# Minibinder replacements against cob(I)yrinic acid a,c-diamide adenosyltransferase

The target is a bacterial cob(I)yrinic acid a,c-diamide adenosyltransferase.

Target sequence: MRQILVLTGNGKGKTTSAFGTAIRALGHNRRVLIIQFMKELPTGELTFLSKLRDPNLRTHQAGVGFHKIRGEHATEDEHKATMQKGLNLLENELVNHSPNLVVLDEVNVACELKLLDSQKILEIIEKNPKISFILTGRDAPQEFIEIADLITDMQEVRHPFQSGKLAQEGIDF

Starting binder: SYEEQYRALLAGPGYEEAFRELLRDIRSARTELQAIYAFAAAYSFQQDFPEVNVDDVTGERMYRRAKAIFKRRKAELAQ

Here is the predicted structure of the unmutated complex.
């Protein structure tokens, strides 16, 4: 029976926990789809996994584009297009890859900010009752909480910035 | 590639200036929707470049700073 996992909270570990589960699924020869919302660049996990060239793994980024850096405002239409691109990638890969496990990384933030329609995500999950979904990110919408079989709230107890430490390659990114 | 162009453009002080510009976009938003999109851009930047050191700010501090500015601006716009 499939499971729906929600990984939320302000502490570190949401994305890495989801990737750990994806690695476990790949180790059992399951097909895995990962879509990272709110990110355009691959994390260290994806960089490593991509080197394996595992045909069971498909990954995509759906984040805000380059032109923001140049001081240009993305239009409302551009923001909507970015989120729709993420949904289109999801729907296309559900058909073309037929995954057993889908990780929607940072989808909680995208829906909480109403950049993505949480009802559309719920419809996709309902239409795919044999697929397990992992929904990650701070501020998980209540409707995701209500359908979840497992909810992990990652609590921040202490953070290195409180002692003046900077983000570290290989640990934080 | 997008990543290569992005990192090349931001070499040196470009990272820090880019994040400051994103924070200014939040502060200057004239509607709640503009504030949301500006925050989303800052959030995405922090997710992609947690190593950016703006005024000795790390990735988590960058998020908290952007979120605080966003909450303040959203409250101002609701008045």
């Amino acid at each position: 029976m499939r499971q729906i996992l929600v990984l939320t909270g302000n502490g570190k570990g949401k994305t890495t926990s989801a990737f750990g589960t994806a690695i476990r699924a790949l180790g059992h020869n399951r097909r895995v789809l990962i879509i990272q919302f709110m990110k355009e660049l691959p994390t260290g996990e994806l960089t490593f996994l991509s080197k394996l060239r595992d045909p069971n793994l498909r990954t995509h980024q759906a984040g805000v584009g380059f032109h923001k850096i140049r001081g240009e405002h993305a239009t409302e239409d551009e923001h909507k297009a970015t989120m729709q691109k993420g949904l289109n990638l999801l729907e296309n890969e559900l058909v073309n890859h037929s995954p057993n496990l889908v990780v929607l990384d940072e989808v909680n933030v995208a829906c909480e900010l109403k950049l993505l329609d949480s009802q559309k995500i719920l419809e996709i999950i309902e239409k795919n009752p044999k697929i397990s979904f992992i929904l990650t990110g701070r501020d998980a919408p209540q409707e995701f909480i209500e359908i979840a079989d497992l909810i992990t709230d990652m609590q921040e107890v202490r953070h290195p910035f409180q002692s003046g430490k900077l983000a570290q390659e290989g640990i934080d990114f | 590639s997008y990543e290569e162009q992005y990192r090349a453009l931001l070499a040196g002080p470009g990272y820090e200036e880019a994040f400051r510009e994103l924070l200014r976009d939040i502060r200057s938003a004239r509607t709640e929707l503009q504030a949301i999109y500006a925050f989303a851009a800052a959030y995405s930047f922090q997710q992609d470049f947690p190593e950016v050191n703006v005024d000795d700010v790390t990735g988590e501090r960058m998020y908290r700073r952007a979120k605080a500015i966003f909450k303040r601006r959203k409250a101002e716009l609701a008045q």

All structures and binding outcomes here are computed predictions, not measurements.

## L to Y at position 10 and S to V at position 44

Q: Do these two replacements in the starting binder favour binding or disfavour it?

A: They are predicted to favour it. Binder L10 has no lasting contact, whereas Y10 rests against target F66. Binder V44 gives up serine's hydrogen bond to the target M38 backbone and its contact with V64, but nestles among M38, G65, F66 and I69. Better coverage of this nonpolar patch may help, though the pose shifts and neither replacement is tested alone. This candidate becomes the baseline.

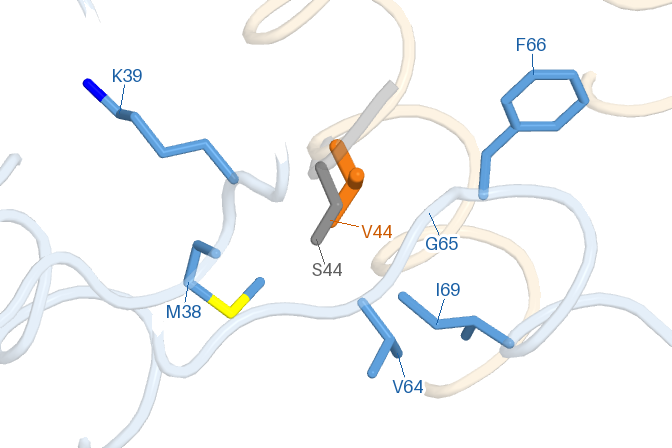
S (gray) to V (orange) at position 44, with target residues including M38, G65, F66 and I69 in blue. Dashes in these pictures mark polar contacts in a single prediction; some don't hold up in repeat predictions, and the text doesn't count them.

## Q to E at position 47

Q: What is the predicted binding consequence of this replacement?

A: Decline. Binder Q47 hydrogen-bonds to target E106. Glutamate still touches target K39, but cannot donate that bond and probably repels E106. The baseline keeps Q47.

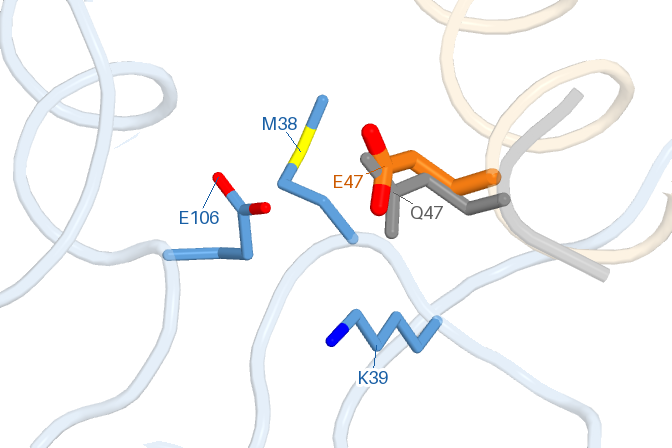
Q to E at position 47, with target M38, K39 and E106.

## L to E at position 33

Q: Would you expect this replacement to help the binder engage the target?

A: No, predicted engagement seems unaffected. Binder L33 lies against target E76, and glutamate turns that packing into a meeting of like charges. The contacts do not explain why this is tolerated. The baseline stands.

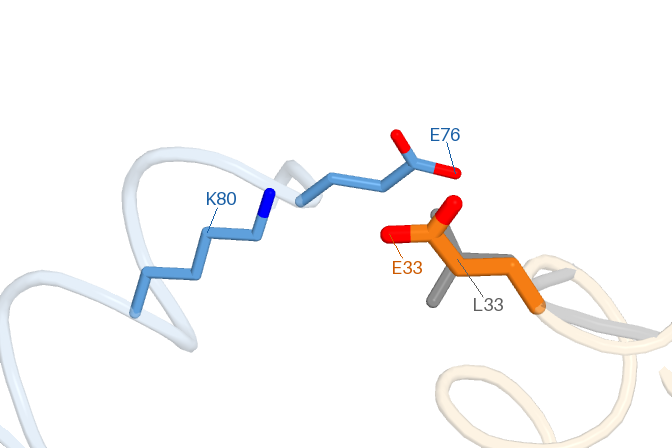
L to E at position 33, with target E76 and K80.

## P to V at position 50

Q: Should I expect this replacement to boost binding?

A: Yes, a boost is predicted. Binder P50 touches target F173, while valine has no consistent partner. The pose shifts, bringing binder Y6 against target E40 and binder L9 against target F66. Removing proline may relax the end of helix 3, an indirect benefit. V50 joins the baseline.

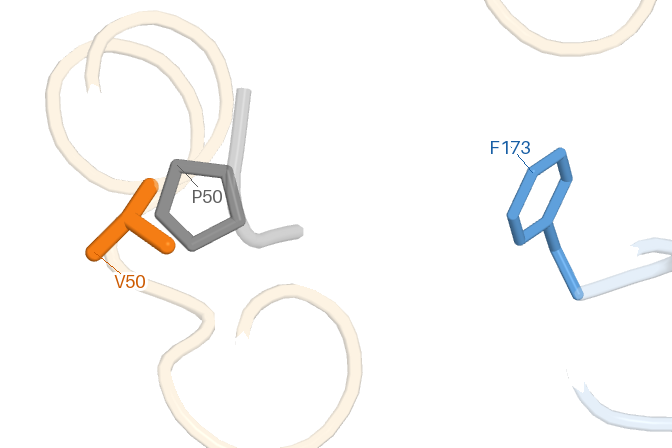
P to V at position 50, with target F173.

## R to K at position 20 and E to R at position 21

Q: Consider this pair in helix 2. Does it raise, lower, or preserve binding?

A: It preserves predicted binding. Binder position 20 loses a glancing contact with target D172, and position 21 gains one with target R70. Both seem too marginal to matter, and neither replacement is kept.

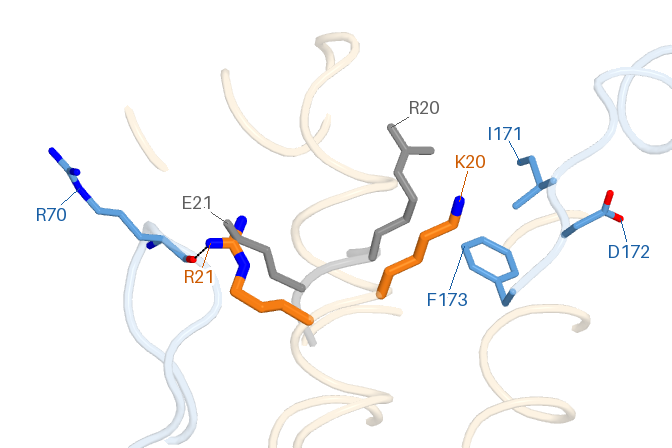
R to K at position 20 and E to R at position 21, with target R70 and D172.

## E to K at position 51 and R to I at position 65

Q: Does this candidate favour binding or disfavour it?

A: It strongly disfavours it in the prediction. Binder E51 touches target T43 and hydrogen-bonds to the G44 backbone. Lysine loses both and, in a shifted pose, approaches the target's positive R138. Binder position 65, previously free, meets target I171. The charge reversal is a plausible cause, but is not isolated. The baseline stands.

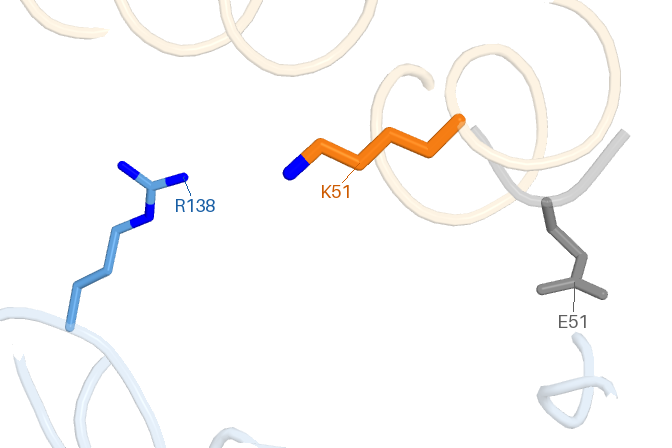
E to K at position 51, with target R138 and the old binder overlaid on the new pose.

## Y to E at position 37

Q: What verdict describes this replacement's predicted effect on binding?

A: None. Binder Y37 contacts target E76, H79 and L115. Glutamate meets target T75 and E76, bonding to the latter's backbone, which may offset the lost packing and the like charges. The baseline keeps Y37.

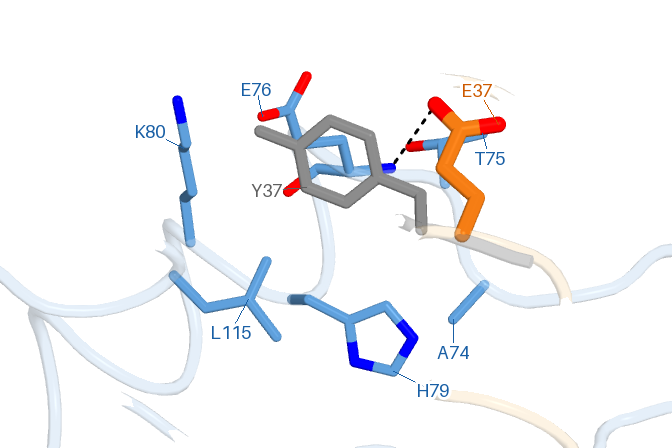
Y to E at position 37, with target T75, E76, H79 and L115.

## V to F at position 57

Q: Would you expect this replacement in helix 4 to aid engagement?

A: No, modelled engagement stays about the same. Binder V57 touches target P160, and the larger ring also reaches F161 and K165. Extra contact with this loop apparently adds little, so V57 stays.

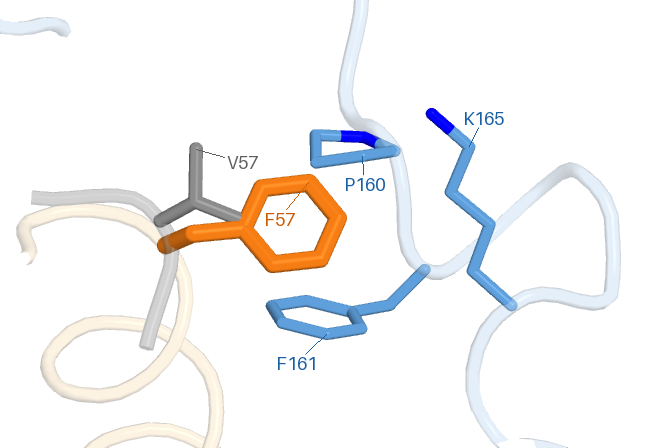
V to F at position 57, with target P160, F161 and K165.

## R to I at position 61

Q: Should I expect a boost in binding from this candidate?

A: No, expect no change. Isoleucine retains binder R61's contact with target P160 and adds L166, I171 and F173. These suit a nonpolar side chain, yet bring no evident reward. R61 stays.

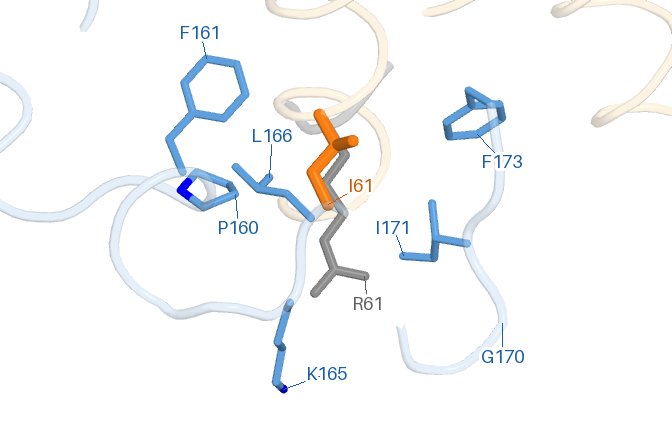
R to I at position 61, with target P160, L166, I171 and F173.

## D to E at position 48

Q: Consider this replacement. Does it raise, lower, or preserve binding?

A: It lowers predicted binding. Both acids hydrogen-bond to the backbone of target E40 and L41, but with glutamate the pose shifts and binder Y6 loses contacts with target E40, G65 and the F66 backbone. The longer side chain may keep its bonds by displacing helix 1. D48 stays.

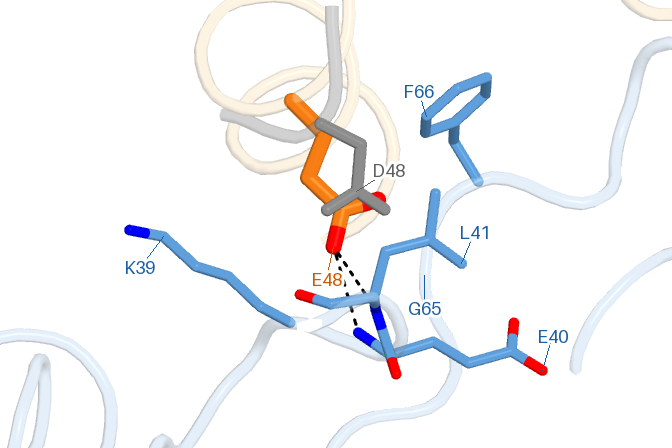
D to E at position 48, with target K39, E40, L41 and F66.

## L to M at position 22 and Y to S at position 37

Q: Does this pair favour binding or disfavour it?

A: Neither, the prediction suggests. Binder M22 loses leucine's contact with target F66, and the small S37 only grazes target A74 and H79. Position 37 again seems not to need its ring. The baseline is unchanged.

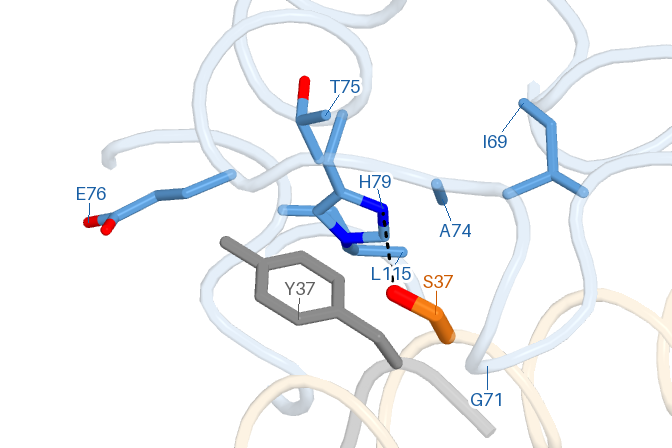
Y to S at position 37, with target A74, E76, H79 and L115.

## R to M at position 65

Q: What effect on binding is predicted here?

A: None. Binder R65 has no stable partner, while methionine lies against target E169, G170 and F173. Added packing near the target's C-terminus again seems unrewarded, and R65 stays.

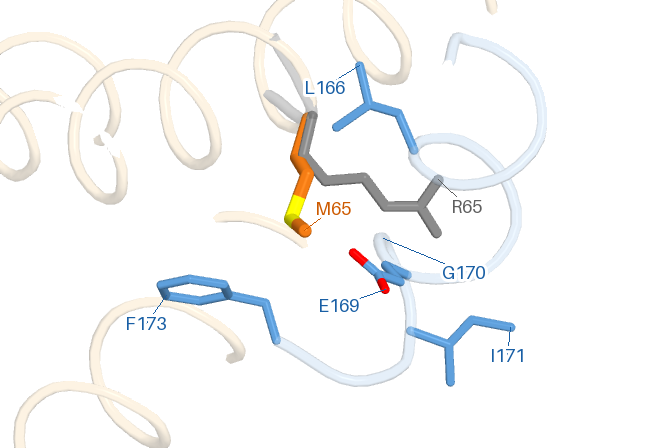
R to M at position 65, with target E169, G170 and F173.

## Y to R at position 43

Q: Would you expect this replacement to help the binder engage the target?

A: No, it is predicted to hinder engagement severely. Binder Y43, in helix 3, fits against target M38, E106 and V109 and hydrogen-bonds to E106. Arginine forms a salt bridge with E106, but loses the packing and sits near target R138. The new charge pair apparently cannot make up for those costs. Y43 stays.

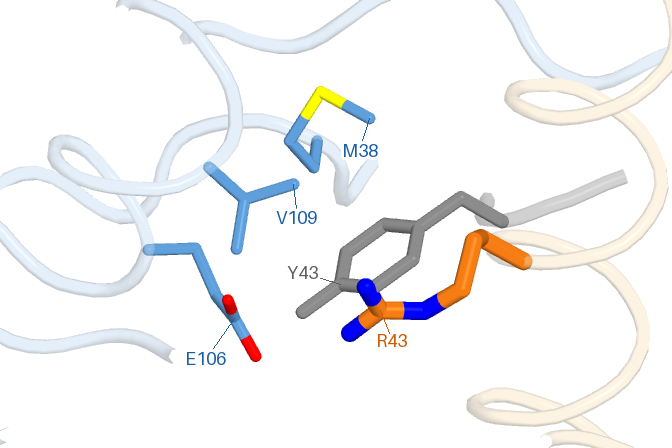
Y to R at position 43, with target M38, E106 and V109.

## F to K at position 70

Q: Should I expect this replacement in helix 4 to boost binding?

A: Yes, the prediction points to a boost. Binder F70 leans on target L113, which lysine merely brushes, so local contacts do not explain the gain. Elsewhere, binder Y10 meets target F66, while binder L22 touches target R70 and binder D25 forms a salt bridge with it. These may contribute. K70 joins the baseline.

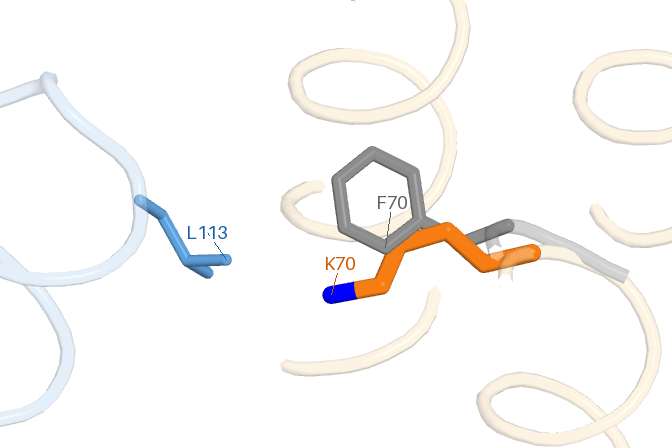
F to K at position 70, with target L113.

## L to S at position 9

Q: Does this replacement in helix 1 raise, lower, or preserve binding?

A: It sharply lowers predicted binding. Binder L9 presses against target F66, whereas small, polar serine holds no contact. Binder Y6 also loses target G65 and H67, suggesting that leucine helps seat the helix. L9 stays.

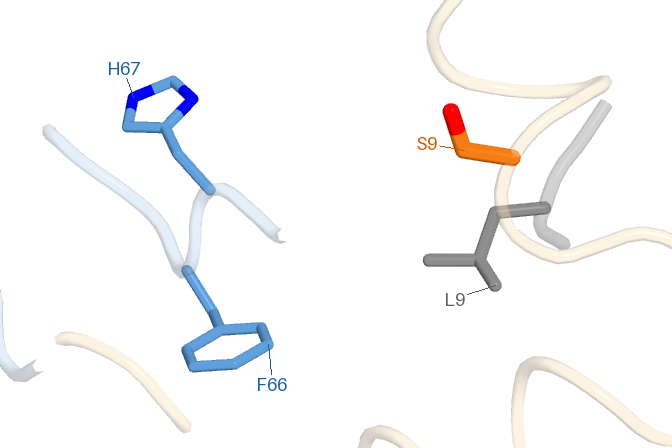
L to S at position 9, with target F66 and H67.

## Y to F at position 6 and Y to H at position 37

Q: Do these replacements favour binding or disfavour it?

A: They are predicted to disfavour it. Binder Y6 spans target E40, L41, G65, F66 and H67, but phenylalanine keeps only F66. Binder H37 retains target E76 and H79 but loses L115. Since position 37 tolerates other replacements, the missing hydroxyl at position 6 is the likelier cause, though it is not tested alone. Neither replacement is kept.

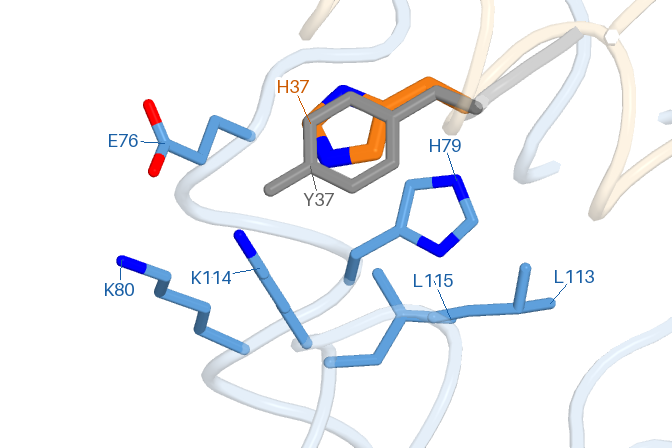
Y to H at position 37, with target E76, H79 and L115.

## What the target wants from a binder

The best design carries L to Y at position 10, S to V at position 44, P to V at position 50 and F to K at position 70. Its predicted binding is far better than the starting binder's, and its interface is modelled with confidence.

Final binder: SYEEQYRALYAGPGYEEAFRELLRDIRSARTELQAIYAFAAAYVFQQDFVEVNVDDVTGERMYRRAKAIKKRRKAELAQ

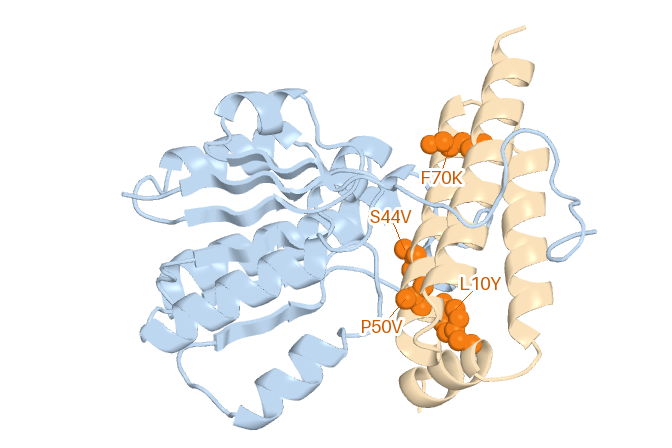
The final complex, with the target pale blue, the binder pale orange and the changed side chains as orange spheres.

The predictions favour nonpolar and aromatic side chains around target F66. Leucine at binder position 9 has the clearest support, while Y6, Y10 and V44 are backed only by paired replacements. In binder helix 3, they favour tyrosine at 43 for packing and hydrogen bonding, neutral glutamine at 47 beside target E106, the shorter acid at 48 against the target backbone, and valine over proline at 50. Glutamate at 51 is probably worth keeping, and lysine is preferred to phenylalanine at 70, for unclear reasons.

The predictions argue against serine at binder position 9, arginine at 43, and glutamate at 47 or 48. Positions 33 and 37 appear tolerant, and extra nonpolar contacts from 57, 61 or 65 bring no predicted gain.